Side Chains at the Interface Between a Nanobody and an MlrC Domain Protein

The starting design was a 125-residue nanobody that sat against a patch of beta strands on its target, the microcystin LR degradation protein MlrC C-terminal domain-containing protein from Chlorogloea sp. CCALA 695.

The target sequence, possibly a single domain, was: MTVEIVSLSNKLTTGGTAVCKGILEFSNYSKDGETKTSLSYEGYGAAAVSLMNAGVYSNGIAIGYVDIVDRTPVFKINSFIHTGLPIVVAEEEFVMTTLG

The nanobody began as: QVQLQESGGGLVQPGGSLRLSCAASGFTLINYETGWFRQAPGKEREFVAASRAARGITNYADSVKGRFTISTDNAKNTVYLQMNSLNSGDTAVYYCAASRRYTPGKMRPSLADYWGQGTQVTVSS

Predicted structure:
């Protein structure tokens, strides 16, 4: 899932595992233009370290699953790959290429 | 049961103030764009204000800029509209809306997933 990290907080669990939480944002594209959606996320261990190293407003690929925590959908990040370029921009270029 | 419930409307004198509240139940507002629209008799519904709490972004109709302030309280799952310096042109039914998807700028009513039932605001001497 191609995302931007909008907010980020971190701590350790009682067992000493790194935790990173916050809000991520992703884009949806249609013939009517771009819309955006926000989603709460949580990352643990190596994923939390990757998120902390990437930082707020970083773009990347989040790999994981969605769970419901206290009536809120939360993306549980198993892996976060910080990209130097937004994947959303690449998808736009792909669509333009297929049209062109 | 999913619901948005507005409150705080009423009769107020010109130059007065009101604070509208919109409490969400059955879902959590944190990942929604929330907003206020209003409709006067015989007129189309118009955009008033919107907020994306996750980024701290707000947007206002030109007719209310500087007079109205939208805010959210995530702990209470509630969005507010503080209305100051009210005039007769602000008389309308005010509706709260919430949308999972959003665009830059004004909130699009066609994207709203949920609407409140409305609360009447009347500005008269």
């Amino acid at each position: 899932m191609t995302v931007e990290i909008v907010s980020l907080s971190n701590k350790l669990t009682t067992g000493g595992t790194a935790v990173c939480k916050g809000i991520l944002e992703f884009s949806n594209y249609s013939k009517d233009g771009e819309t955006k959606t926000s989603l709460s996320y949580e990352g643990y261990g190596a994923a939390a370290v990757s998120l902390m190293n990437a930082g707020v407003y970083s773009n990347g690929i989040a790999i994981g699953y969605v769970d419901i925590v206290d009536r809120t959908p939360v993306f549980k990040i198993n892996s976060f790959i910080h990209t130097g370029l937004p994947i959303v921009v690449a998808e736009e270029e792909f669509v333009m290429t297929t049209l062109g | 049961q999913v619901q948005l419930q507005e409150s705080g409307g009423g009769l107020v004198q010109p130059g007065g103030s009101l604070r509208l509240s919109c409490a969400a139940s059955g879902f959590t507002l944190i990942n929604y764009e929330t907003g206020w629209f209003r409709q006067a008799p015989g007129k189309e519904r118009e955009f008033v204000a919107a907020s994306r709490a996750a980024r701290g972004i707000t947007n206002y109709a030109d007719s209310v800029k500087g007079r109205f302030t939208i805010s959210t309280d995530n702990a209470k799952n509630t969005v507010y509209l503080q209305m100051n310096s009210l005039n007769s042109g602000d008389t309308a039914v005010y509706y709260c809306a919430a949308s999972r998807r959003y665009t830059p700028g004004k909130m699009r009513p066609s994207l709203a997933d949920y609407w409140g039932q409305g609360t009447q605001v009347t500005v008269s001497s």

All structures here were computed, and every binding outcome is a prediction drawn from them rather than a measurement. Numbering runs sequentially along each chain and follows no antibody scheme.

CDR1 lay near the target's Ser38 to Ser40 and Thr72, CDR2 faced its Glu4, Val6, Ile23 and Glu25, and CDR3 ran alongside its strand from Thr35 to Ser38. Each mutant was made from, and compared with, the best design so far, which I'll call the reference.

We begin with Y102Q, in CDR3. Tyr102 lay against the target's Glu25, Lys36 and Thr37, hydrogen-bonded to Glu25 and Ser38, and paired backbone to backbone with Lys36. The predicted effect on binding was a large reduction, and the mutant had no reliable pose. Glutamine can form hydrogen bonds, but it presumably lacked the ring's reach and broad surface.

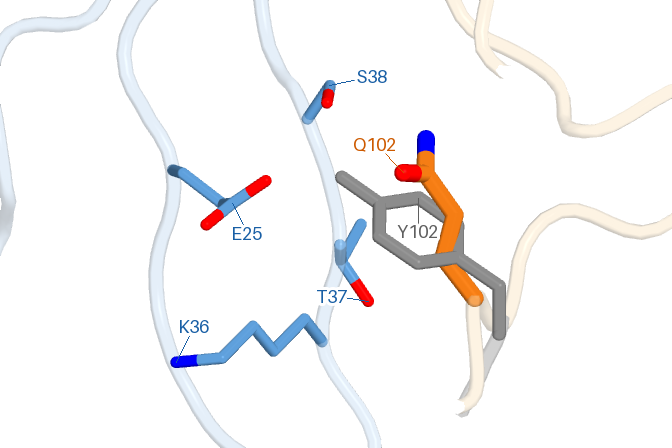
Y102Q, overlaid on the reference pose, with the old side chain in gray, the new one in orange and the target's Glu25, Lys36, Thr37 and Ser38 in blue. Only one of the repeated predictions is pictured each time, with dashes for its possible hydrogen bonds; a bond that most other predictions lack is treated as absent in the text.

R52Y changed a CDR2 arginine that only grazed the target's Glu25. Predicted affinity went sharply down, and no trustworthy complex emerged. So faint a contact hardly explains the loss, though a rigid ring may have crowded its neighbors.

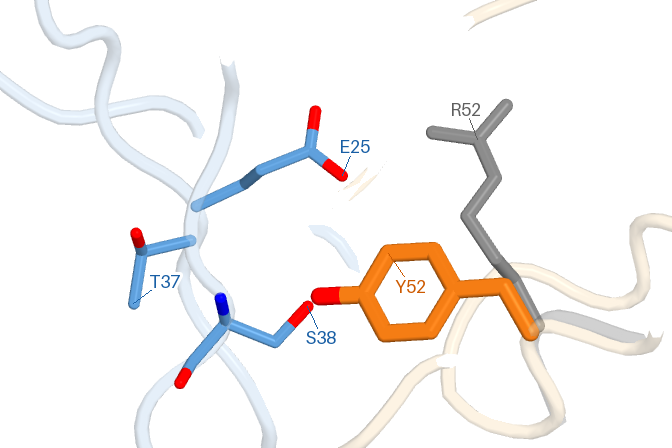
R52Y, overlaid on the reference pose, with the target's Glu25, Thr37 and Ser38.

R101Y/Y102F altered both Arg101, which rested on the target's Asn28, and Tyr102 beside it. The pair weakened predicted binding and left the pose uncertain. Phenylalanine has no hydroxyl to offer the target's polar groups, a plausible cost, although I can't separate it from the change at 101.

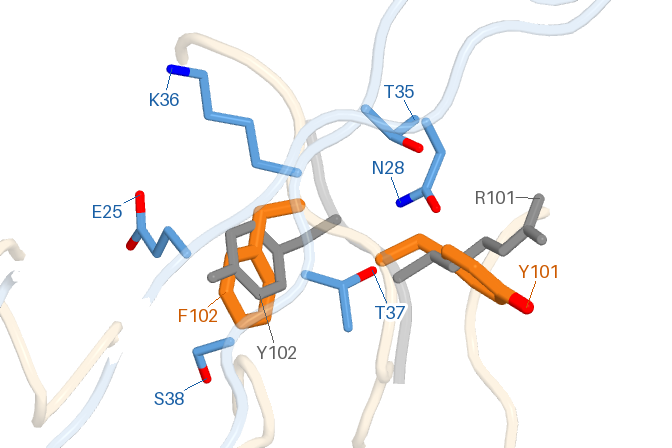
R101Y/Y102F with the target's Glu25, Asn28, Thr35, Lys36, Thr37 and Ser38.

A54P/R101S replaced Ala54, a CDR2 residue touching the target's Ile23, and again Arg101. The modeled association seemed to deteriorate, with no dependable placement. Proline may have strained the loop, or serine may have been too short to reach the target.

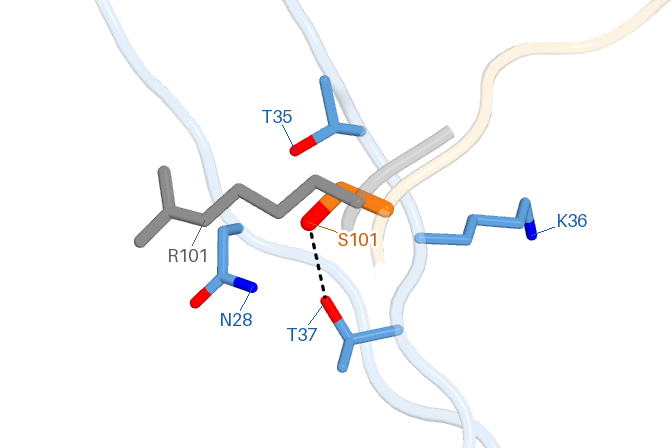
R101S with the target's Asn28, Thr35, Lys36 and Thr37.

A54M put a longer nonpolar side chain at that same contact with the target's Ile23. This mutant was predicted to bind about as strongly as the reference, and was not kept. Met54 still touched Ile23 and found no new partner, suggesting room for extra length but little reward.

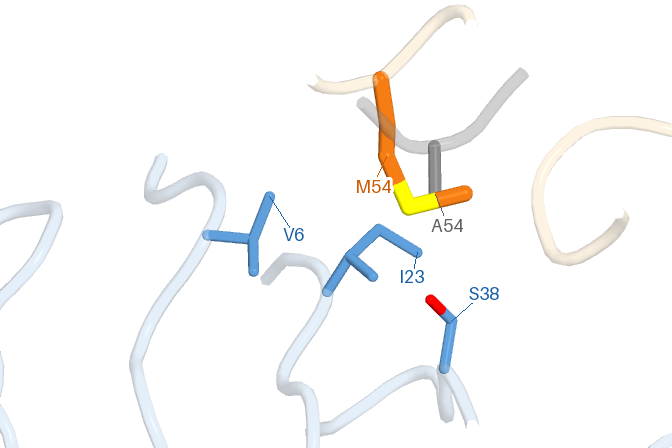
A54M with the target's Val6, Ile23 and Ser38.

N31I took us to CDR1, where Asn31 leaned on the target's Ser38 and Leu39 and hydrogen-bonded to Ser40. The predicted effect was an improvement, and this became the reference. Ile31 gave up the hydrogen bond, kept the other contacts and reached the target's Pro73, while the nanobody's Ile30 settled against the target's Ile23. Burying nonpolar surface was apparently worth more here than an amide's hydrogen bond, which water can also supply.

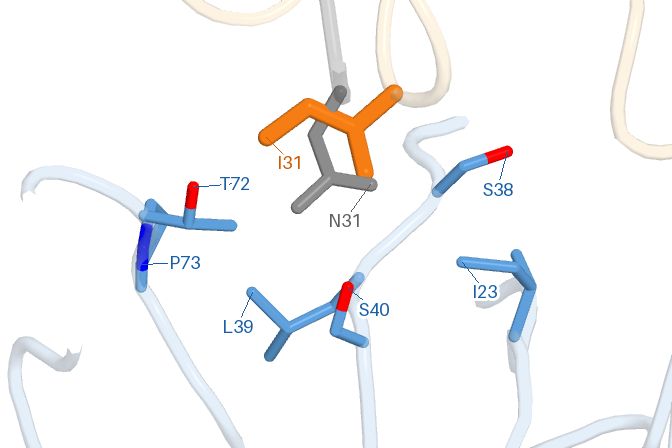
N31I with the target's Ile23, Ser38, Leu39, Ser40, Thr72 and Pro73.

R55A shortened a CDR2 arginine that formed salt bridges with the target's Glu4 and Glu25 and lay across Val6. Computed affinity fell, and the pose became doubtful. Alanine has neither the charge nor the reach to engage those glutamates, which probably accounts for the loss.

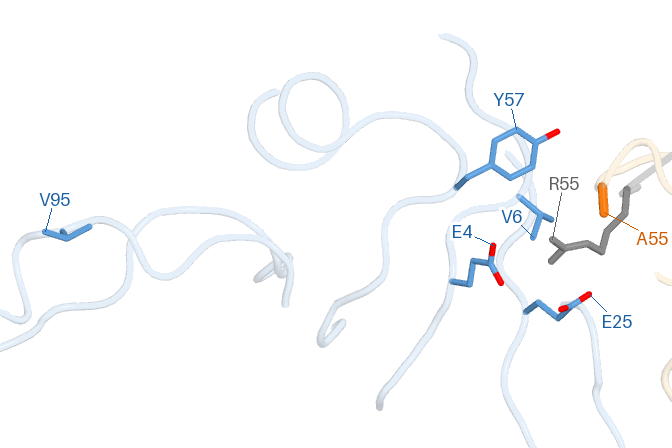
R55A with the target's Glu4, Val6, Glu25, Tyr57 and Val95.

R52M returned to Arg52, which had no lasting target contact in this reference. The substitution greatly weakened predicted binding, and the nanobody could not be placed with confidence. The contacts don't explain this; an indirect effect on loop shape is one possibility.

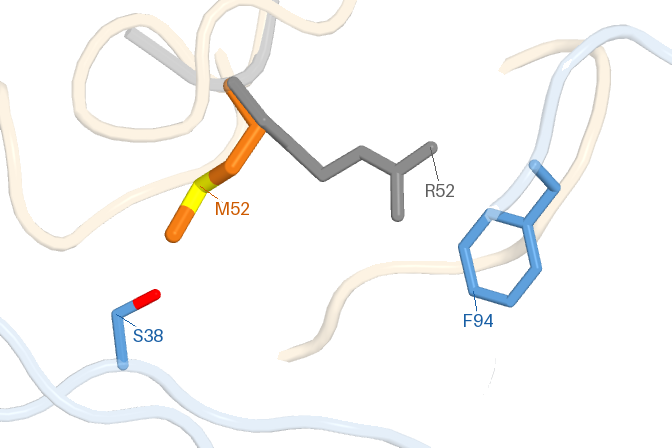
R52M, overlaid on the reference pose, with the target's Ser38 and Phe94.

I30F/Y102E changed Ile30, which lay against the target's Ile23, and Tyr102, with its bonds to the target's Glu25, Lys36 and Ser38. The modeled association seemed to deteriorate badly, and no convincing pose remained. Losing the ring and putting a negative charge near Glu25 is the likely problem, though Phe30 may have contributed.

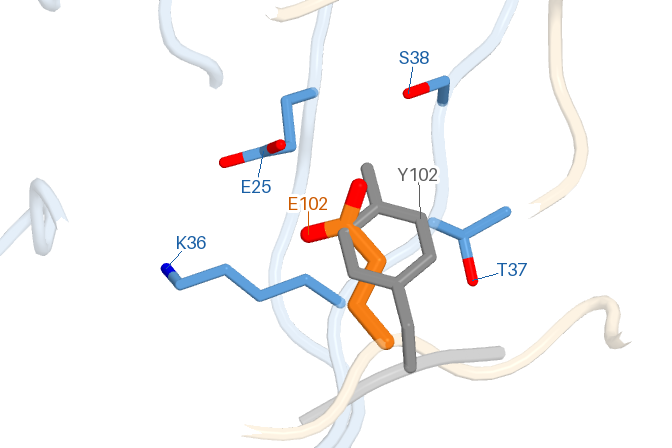
Y102E, overlaid on the reference pose, with the target's Glu25, Lys36, Thr37 and Ser38.

I31L/R100K made conservative changes in two loops. Ile31 touched the target's Ser38, Leu39 and Pro73, and Arg100 in CDR3 hydrogen-bonded to the backbone of Ser38. The mutant was predicted to bind more strongly and became the reference. Leu31 traded Pro73 for the target's Ile23, while Lys100 kept the hydrogen bond and also lay against the target's Thr37. Either could have improved the fit, and neither was tried alone.

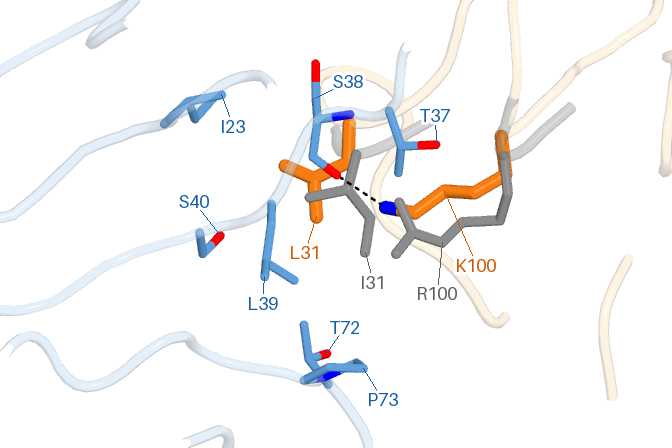
I31L/R100K with the target's Ile23, Thr37, Ser38, Leu39, Ser40, Thr72 and Pro73.

L31I/N59H/R101G touched all three loops. Leu31 sat on the target's Ile23, Ser38 and Leu39, Asn59 had no steady partner, and Arg101 now only brushed the target's Asn28 and Thr35 to Thr37. The predicted effect was a large reduction, with no credible pose. Isoleucine at 31 had been accommodated before, so I suspect glycine loosened CDR3 beside Tyr102, though His59 cannot be excluded.

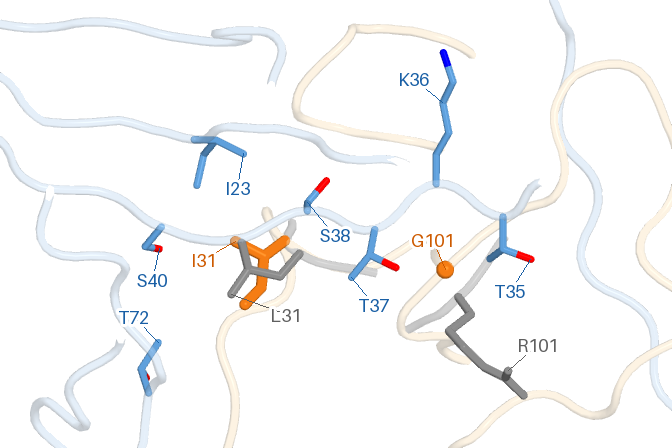
L31I and R101G with the target's Ile23, Thr35, Lys36, Thr37, Ser38, Ser40 and Thr72.

T28R/P104H replaced Thr28 in CDR1, by now scarcely touching the target's Thr72, and Pro104 in CDR3, which had no regular contact. Predicted affinity stayed flat, and the reference stood. Arg28 hydrogen-bonded to the target's Ser40, while His104 found no partner. An exposed bond from a flexible side chain may gain little against water.

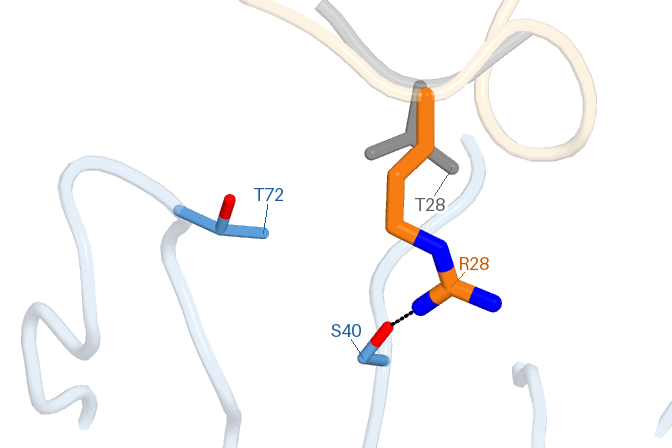
T28R with the target's Ser40 and Thr72.

T28P/A53S/R101Q changed the lightly engaged Thr28 and Arg101, along with Ala53 in CDR2, which made no stable contact. It left predicted binding essentially unchanged and was set aside. Pro28 skimmed the target's Thr72, Ser53 stayed unengaged, and Gln101 hydrogen-bonded to the target's Thr35. In this setting, a long polar side chain at 101 seemed adequate without a charge.

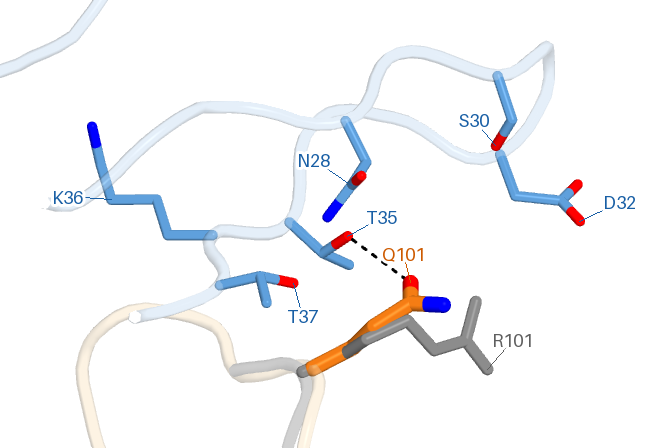
R101Q with the target's Asn28, Ser30, Asp32, Thr35, Lys36 and Thr37.

L111T altered a CDR3 leucine that just reached the target's Thr35. The modeled association seemed to deteriorate, and Thr111 made no persistent target contact. The lost contact was slight, so leucine's nonpolar bulk may also have supported the long loop.

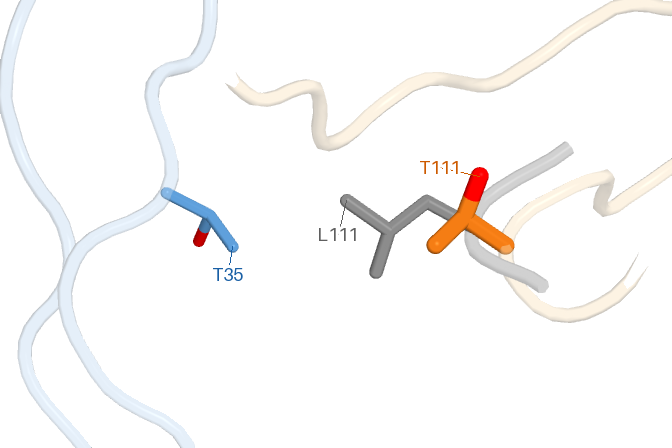
L111T with the target's Thr35.

A54G/N59D/T103A trimmed Ala54 and Thr103, which rested on the target's Ile23 and Thr35 respectively, and charged the unengaged Asn59. This mutant was expected to bind less strongly. Gly54 only grazed the target's Val6 and Ile23, Ala103 only grazed its Glu34 and Thr35, and Asp59 remained without a partner. Thinner packing at both sites is a reasonable explanation, but the shares are unknown.

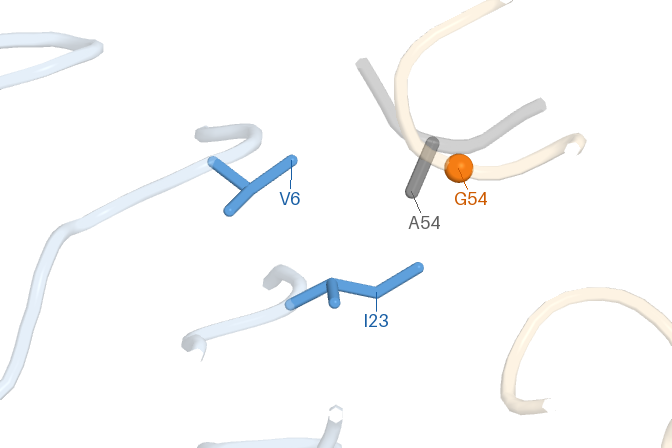
A54G with the target's Val6 and Ile23.

T28P/L29I/R52L involved Thr28 and Arg52, in marginal contact with the target's Thr72 and Glu25 respectively, and Leu29, a CDR1 residue with no steady contact. The predicted effect was an improvement, and this became the reference. The new residues touched no more than the old. The gains lay in CDR3, where Arg101 formed a salt bridge with the target's Asp32, and Leu111 nestled against Asp32 and Thr35. The substitutions may have reseated the loops, but none can be credited individually.

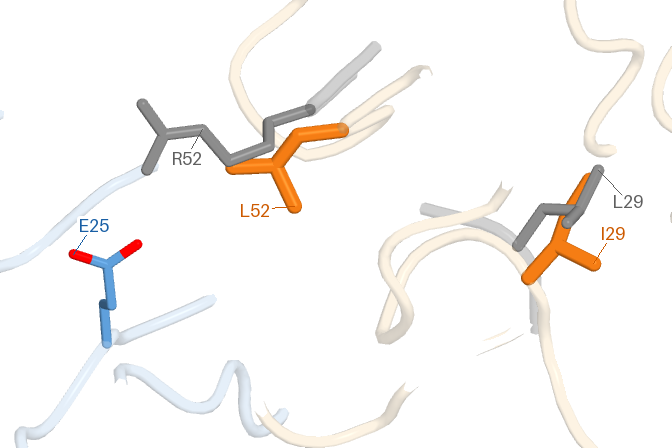
L29I and R52L with the target's Glu25.

L52Y replaced the new leucine, which barely reached the target's Glu25. Computed affinity went down. Tyr52 hydrogen-bonded to the target's Glu25 and Ser38, but Tyr102 lost its hold on Glu25, and Arg101 lost its salt bridge to the target's Asp32. The new ring apparently competed with Tyr102 for the same partners, which might also explain R52Y.

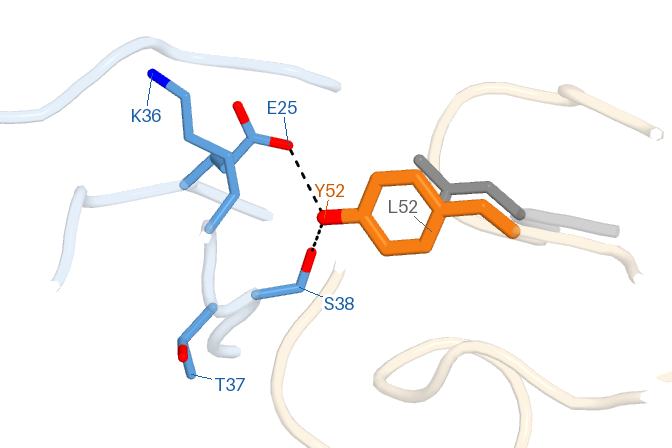
L52Y with the target's Glu25, Lys36, Thr37 and Ser38.

L31F/R55K changed Leu31, seated on the target's Ile23, Ser38 and Leu39, and Arg55, paired with the target's Glu4 and Glu25. It greatly weakened predicted binding. Phe31 kept leucine's contacts and spread to the target's Ser40 and Thr72, while Lys55 held Glu25 and Val6 but lost Glu4. Lysine's single amino group probably could not span the glutamates as arginine's broad guanidinium did, although the ring at 31 may also have fitted poorly.

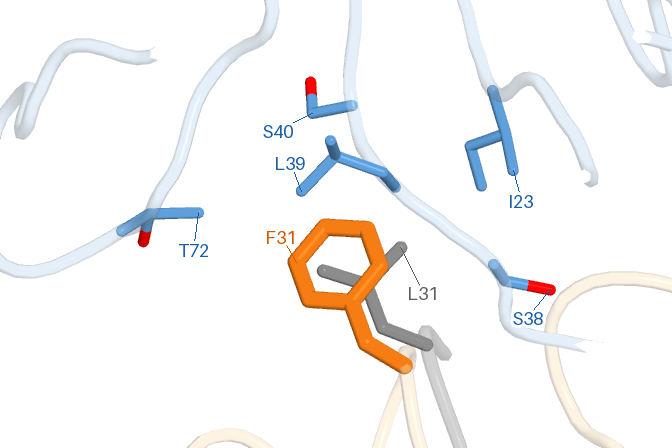
L31F with the target's Ile23, Ser38, Leu39, Ser40 and Thr72.

The best design overall was therefore the one reached with T28P/L29I/R52L. It differed from the start by T28P/L29I/N31L/R52L/R100K, had a confidently modeled interface, and was predicted to bind far better than the original.

Its sequence was: QVQLQESGGGLVQPGGSLRLSCAASGFPIILYETGWFRQAPGKEREFVAASLAARGITNYADSVKGRFTISTDNAKNTVYLQMNSLNSGDTAVYYCAASKRYTPGKMRPSLADYWGQGTQVTVSS

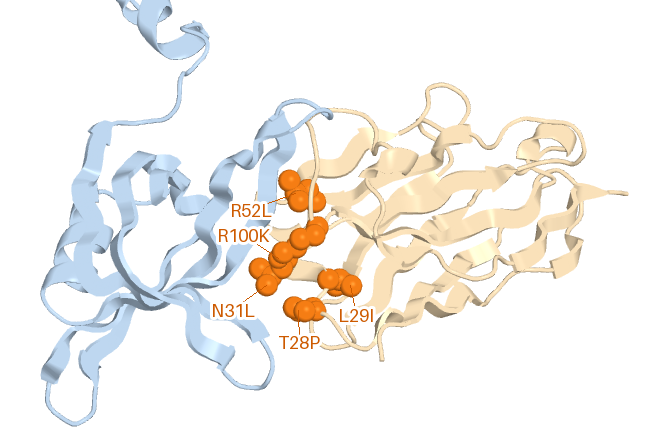
The whole final complex, with the target in pale blue, the nanobody in pale orange and the side chains that differ from the start as orange spheres.

So what does this target want? The predictions favor tyrosine at nanobody position 102, laying its ring on the target's strand and hydrogen-bonding to Glu25 and Ser38, and arginine at 55, spanning the target's Glu4 and Glu25. Around the target's Ile23 and Leu39 they favor nonpolar side chains: isoleucine at 30, leucine or isoleucine at 31, and alanine or methionine at 54.

Along the rest of CDR3, they favor Lys100 against the target's Thr37, Thr103 against its Thr35, and Leu111 against its Thr35 and Asp32. Position 101 appears to suit a long polar residue, with arginine able to pair with Asp32, whose backbone also accepted a hydrogen bond from the nanobody's Arg108 in the final model. Several of these preferences rest on combined substitutions and are less certain.

The predictions argue against replacing Tyr102 or Arg55, shrinking the side chains that meet the target, and putting tyrosine or methionine at 52, where arginine and leucine were accommodated. They also caution against valuing a new hydrogen bond for its own sake, particularly when it takes a partner that another nanobody residue already holds.